How can one binder cover a patch of greasy side chains, satisfy the backbone of an exposed strand and accommodate a charged loop beside them? That is the problem posed by this site on an Smr domain-containing protein from Brachyspira. The binder is a nanobody. Every structure and every change in binding described here is predicted by computation, not measured.

Target sequence: MNLFIDLHRKSAKEARRYFTSLLMMLCILKLLFGDNLSINIEIVFGRGLHSENKRPILKYVILRQAERYKYFGYKYKLNKKTANGSMIITF

Starting nanobody: QVQLQESGGGLVQAGGSLRLSCTTSGFNFLFSGLSWFRQAPGEEREFVGAIMVMIGFTDYADSVKGRFTISRDNAKNTFYLQMNSLKTEDTAVYYCAKSGALWGDYRPEDMKYWGQGTQVTVSS

Numbering runs sequentially along each chain, without an antibody scheme. All mutations are in the binder, and each mutant is made from and compared with the incumbent, the best design so far.

## L102W

In CDR3, L102 rests against target L3 and L22 and forms a backbone hydrogen bond with target F4. What does tryptophan do here?

The mutant is predicted to bind far more weakly, and no reliable pose emerges. The indole is probably too bulky to fit between strand and helix.

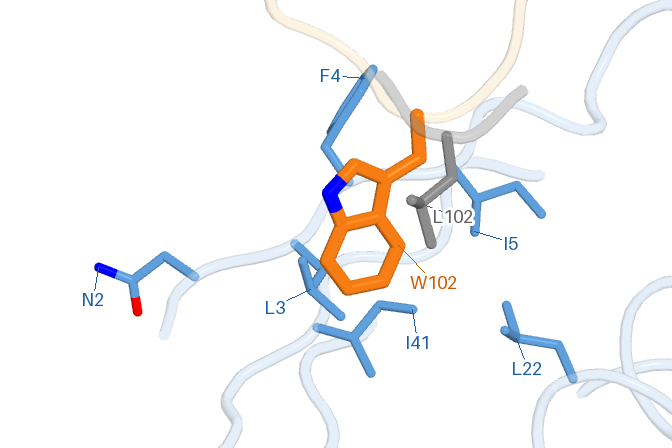
L102W overlaid on the incumbent's pose near target L3, F4 and L22, with the old side chain gray, the new orange and target residues blue. Each close-up shows one of several predicted models, with close polar atoms joined by dashes; the text counts only contacts that most of the models share.

## F31M

F31 in CDR1 touches target M1, L3 and L29. Can methionine stand in for it?

F31M underperforms badly in silico, leaving the binder's placement uncertain. A flexible chain may cover this nonpolar patch less well than a broad ring.

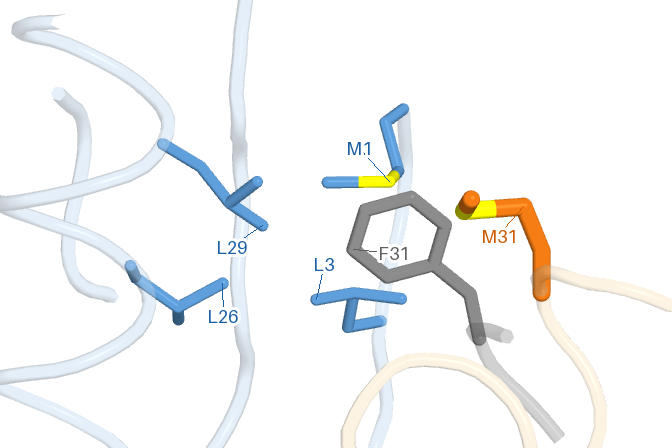
F31M beside target M1, L3, L26 and L29.

## D105K

D105 in CDR3 forms a salt bridge with target R9 but lies near the like-charged target D6. How does reversing its charge play out?

D105K comes out behind in the prediction, without a dependable pose. Facing R9 with a positive charge likely costs more than relief near D6 repays.

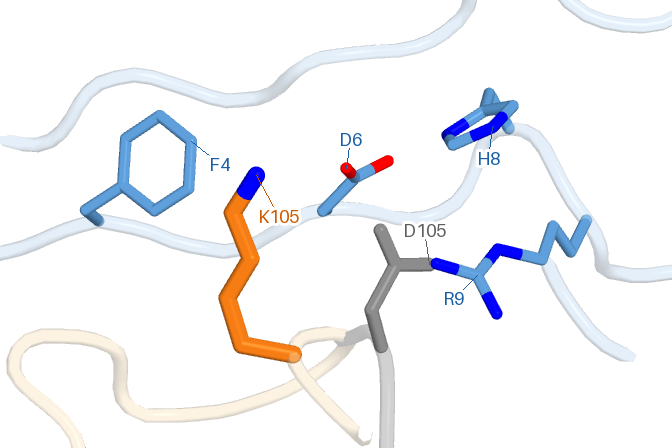
D105K near target D6, H8 and R9.

## A101G

The methyl group of A101 in CDR3 lies against target F4. What happens when glycine removes it?

The mutation is expected to hurt greatly, and no clear pose results. Glycine may both give up the contact and loosen the loop.

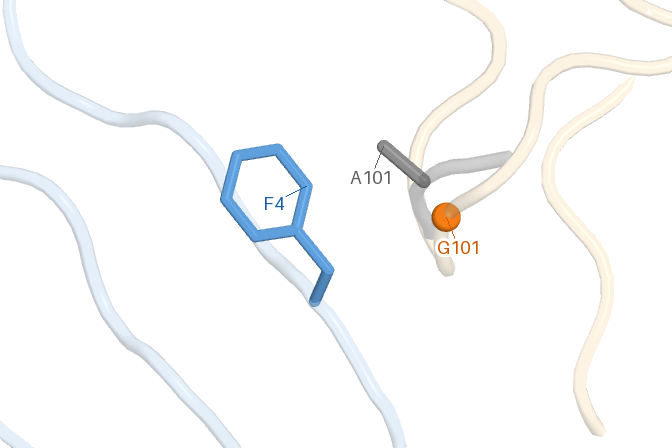
A101G overlaid on the incumbent's pose beside target F4.

## A101T

Would threonine, offering target F4 more side chain than A101 does, suit that spot?

A101T is far inferior by the score and cannot be placed reliably. Its branched, partly polar side chain may crowd the target strand.

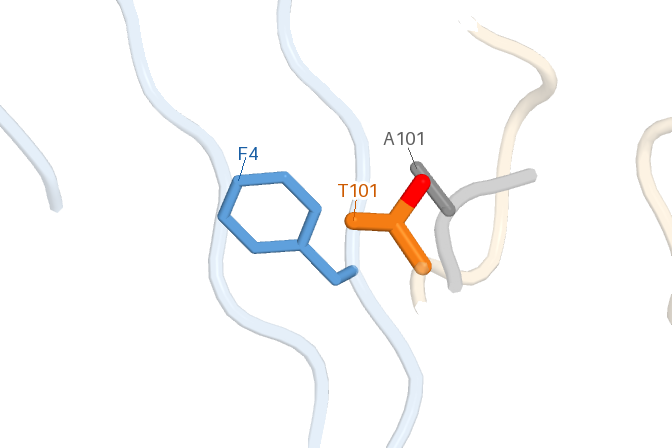
A101T overlaid on the incumbent's pose beside target F4.

## I55V

I55 in CDR2 meets S21, L22 and M25 on the target helix. What comes of trimming it to valine?

I55V is predicted to bind more tightly and becomes the incumbent. Valine retains S21 and L22 but lets go of M25, so perhaps the shorter chain seats more comfortably.

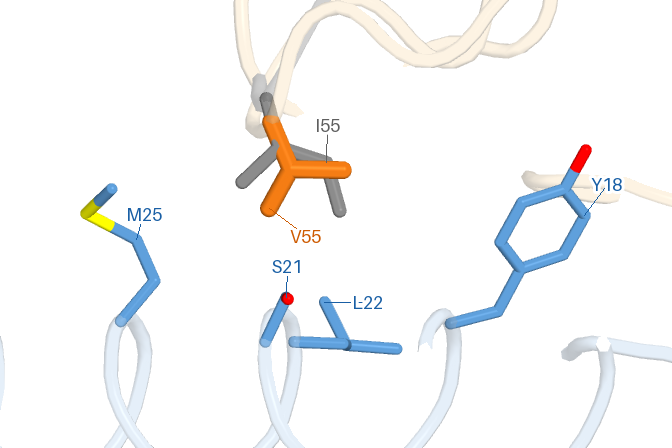
I55V with target Y18, S21, L22 and M25.

## G104A

G104 in CDR3 only grazes target D6. How does adding a methyl group fare?

G104A underperforms in silico. Alanine still grazes D6, while binder M52 reaches target I5 and binder D105 is no longer near D6. These contacts do not explain the loss; the loop may need glycine's backbone freedom.

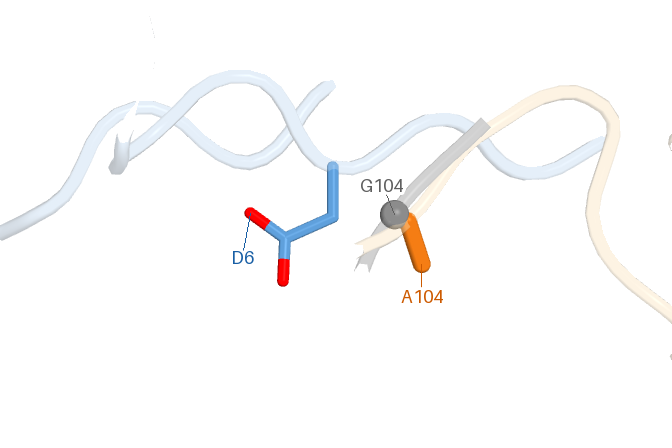
G104A next to target D6.

## L102R

Can arginine take over from L102, which sits against target L3 and L22 and pairs with the backbone of target F4?

The mutant comes out far behind in the prediction, with no trustworthy pose. As with tryptophan, size is a likely problem, here compounded by burying a charge.

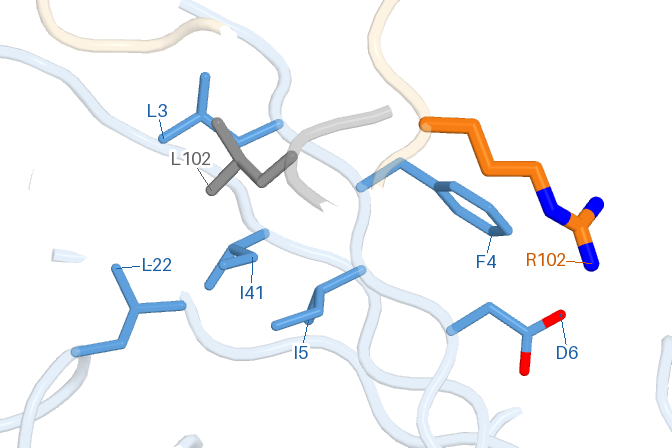
L102R overlaid on the incumbent's pose near target L3, F4 and L22.

## F57Q

F57 in CDR2 lies across target R17, Y18 and S21. Does glutamine suit these partly polar neighbors?

Binding is predicted to be much weaker, and the pose is unresolved. Even polar residues offer nonpolar surfaces, which a ring presumably covers better than an amide.

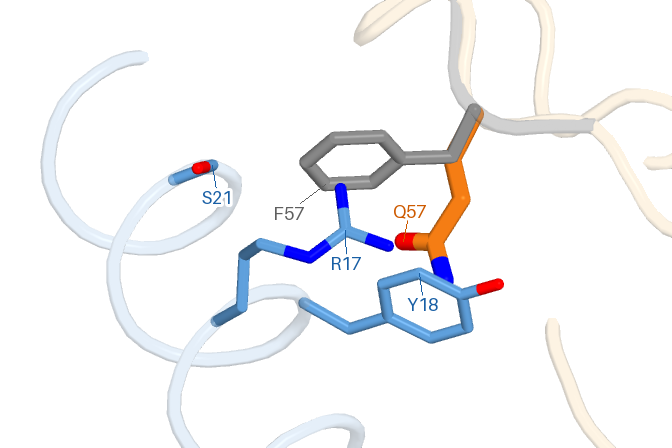
F57Q overlaid on the incumbent's pose near target R17, Y18 and S21.

## M54R

M54 in CDR2 contacts target L22, M25 and L26. What about arginine, another long, flexible residue?

M54R is expected to hurt severely and yields no credible pose. This greasy stretch of helix probably cannot compensate a charge for the water it sheds.

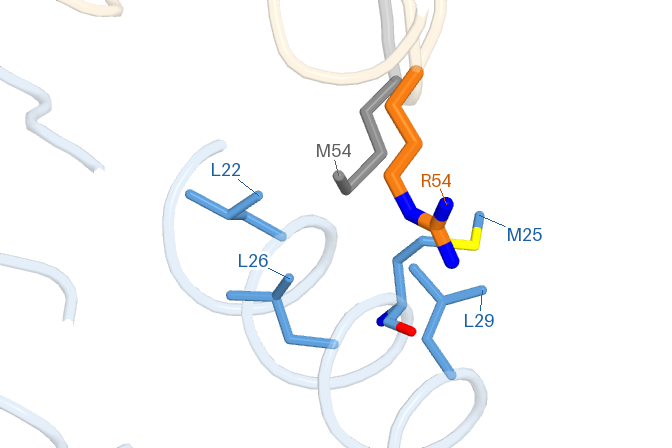
M54R overlaid on the incumbent's pose near target L22, M25 and L26.

## D105Q

D105 is attracted by target R9 and repelled by target D6. What if it becomes neutral glutamine?

By the score, D105Q is far inferior, and its placement is unclear. Both replacements tried here remove the acid, implicating the salt bridge, though charge alone does not explain glutamine's larger drop.

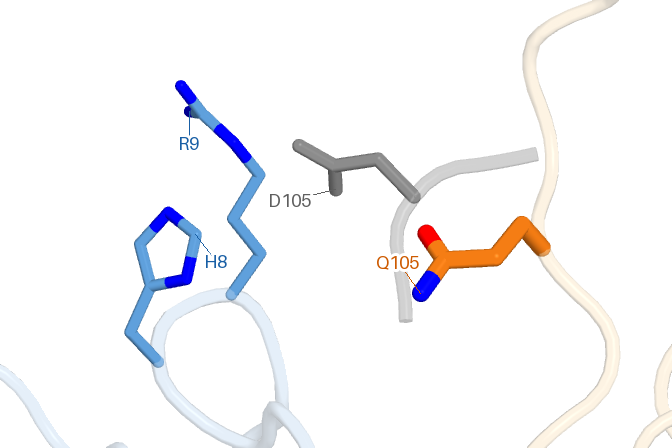
D105Q overlaid on the incumbent's pose near target H8 and R9.

## A101E

How does glutamate fare where A101 meets the ring of target F4?

It comes out far behind in the prediction, with no settled pose. A long, charged side chain seems poorly matched to this close nonpolar contact.

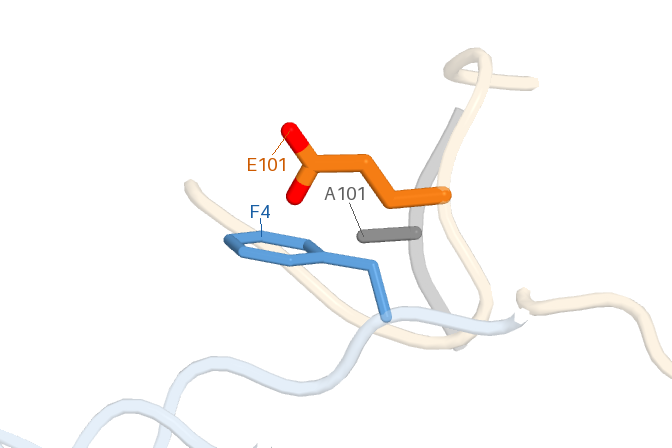
A101E overlaid on the incumbent's pose beside target F4.

## M54L

What happens if leucine replaces M54 against target L22, M25 and L26?

M54L outperforms the incumbent in silico and is carried forward with I55V. Of those partners, leucine keeps only M25, so added contact is not the explanation. Being less flexible, it may pay less to hold still while remaining nonpolar.

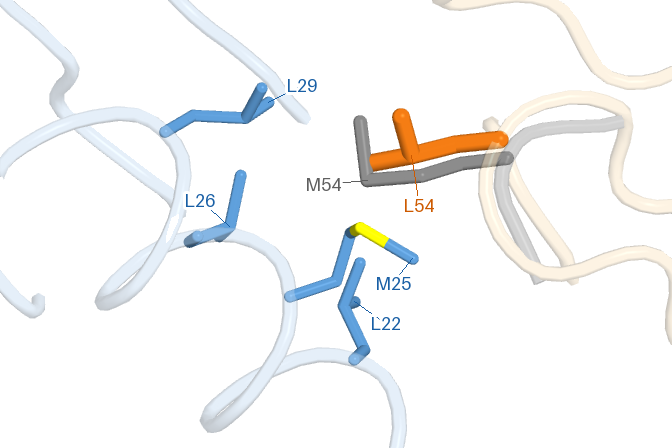
M54L with target L22, M25, L26 and L29.

## L102F

Phenylalanine is uncharged and smaller than tryptophan. Can it replace L102 beside target L3, F4 and L22?

L102F is predicted to bind much more weakly and has no reliable pose. Every replacement tried here is larger than leucine, which suggests a tight limit on space.

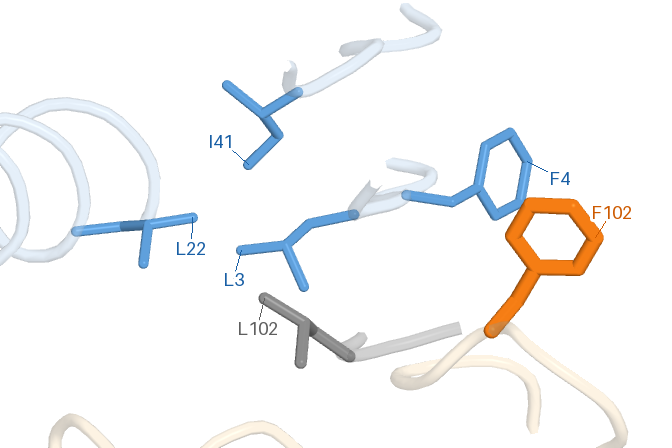
L102F overlaid on the incumbent's pose near target L3, F4, L22 and I41.

## W103F

W103 in CDR3 leans on target I5 and Y18, and its backbone bonds to that of target D6. Does a smaller ring matter?

The prediction is about level, so the incumbent stays. Phenylalanine preserves those contacts, suggesting that either ring serves. Elsewhere, binder Y106 gains a hydrogen bond to target K10, and binder D105 stops packing against target R9.

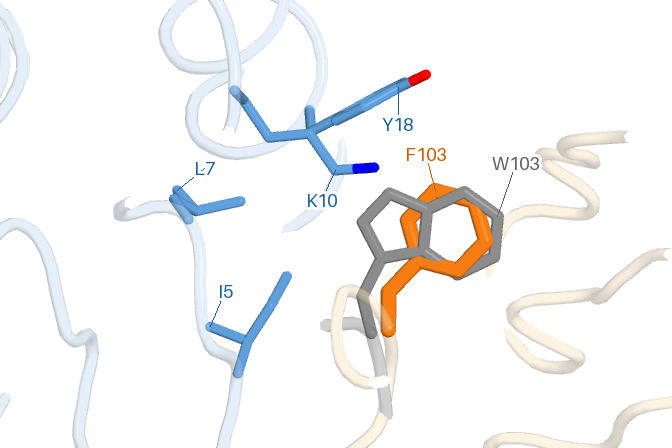
W103F with target I5, L7, K10 and Y18.

## G100K

G100 in CDR3 merely brushes target F4. What does a long, charged lysine do there?

G100K is superior by the score and joins the incumbent. Lysine itself still hardly meets F4. However, binder F31 and M52 now reach target I39 and L22 respectively, and the binder's G104 backbone hydrogen-bonds to target K10, while binder L102 loses target L3. The benefit may be indirect, through a shift in the loop.

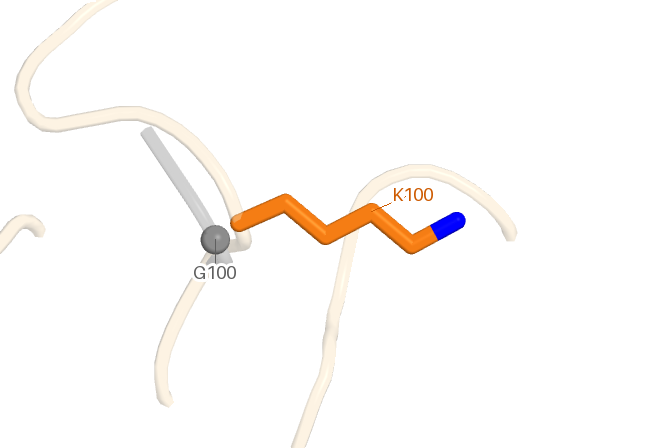
G100K, with no target residue close enough to draw.

## Y106D

Y106 in CDR3 now hydrogen-bonds to target K10. How does aspartate compare as a partner for that lysine?

Y106D underperforms by a wide margin in silico, and no firm pose appears. Despite its complementary charge, aspartate may be too short, or the tyrosine ring may support the loop.

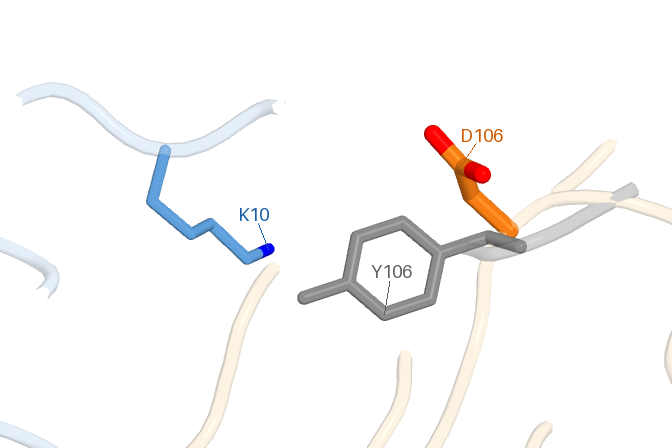
Y106D overlaid on the incumbent's pose near target K10.

## A101Q

Glutamine has glutamate's length without its charge. Can it replace A101 against target F4?

A101Q is expected to hurt substantially. It still touches F4, and binder D59 gains a salt bridge to target K10, but binder M52 loses target L22 and binder G104 loses its bond to K10. Extra bulk plausibly displaces the loop, consistent with threonine and glutamate.

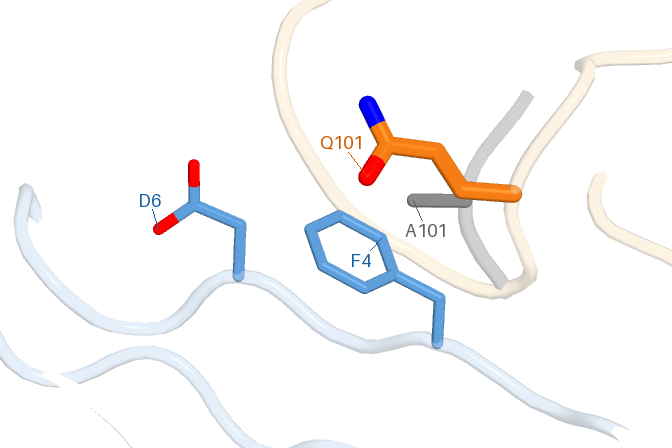
A101Q beside target F4 and D6.

## K112E

K112 in CDR3 has no persistent contact with the target. Does reversing its charge register?

Predicted binding is essentially unchanged, and the incumbent remains. Glutamate finds no steady partner either, which probably explains the indifference.

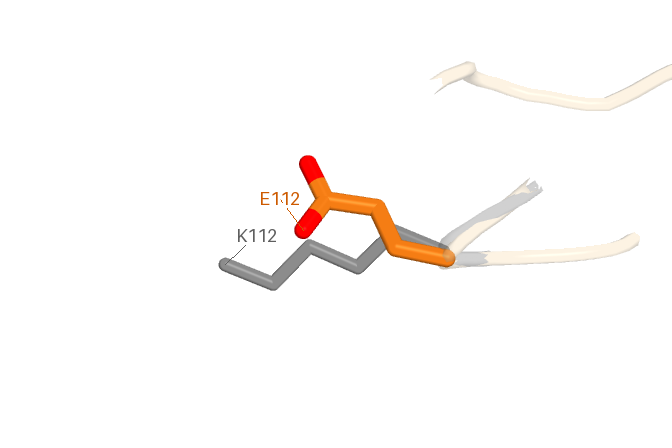
K112E, with no target residue close enough to draw.

## What the predictions favor

The best design combines I55V, M54L and G100K. It is predicted to bind far more tightly than the start, with a confidently modelled interface.

Final sequence: QVQLQESGGGLVQAGGSLRLSCTTSGFNFLFSGLSWFRQAPGEEREFVGAIMVLVGFTDYADSVKGRFTISRDNAKNTFYLQMNSLKTEDTAVYYCAKSKALWGDYRPEDMKYWGQGTQVTVSS

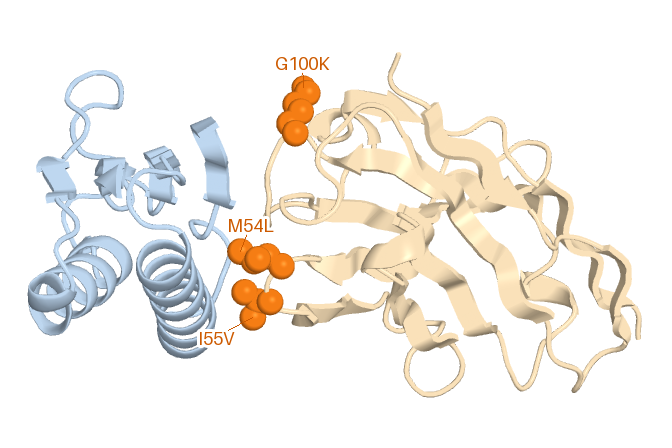
The final complex, with the target pale blue, the binder pale orange and side chains that differ from the start as orange spheres.

Along the target strand, the predictions favor a CDR3 whose L102 and W103 pair backbones with target F4 and D6. Size appears critical: alanine at binder position 101, leucine at 102, tryptophan or phenylalanine at 103, and glycine at 104. Lysine is preferred to glycine at 100, perhaps for its effect on the loop.

Around the target helix, they favor aromatic rings at binder positions 31 and 57, with compact nonpolar residues, leucine and valine, at 54 and 55. At the charged loop, they favor binder D105 opposite target R9 and binder Y106 opposite target K10. They disfavor enlarging 101 or 102, reducing 101 to glycine, putting charge into the nonpolar contacts, and giving up the acid at 105 or the rings at 31, 57 and 106.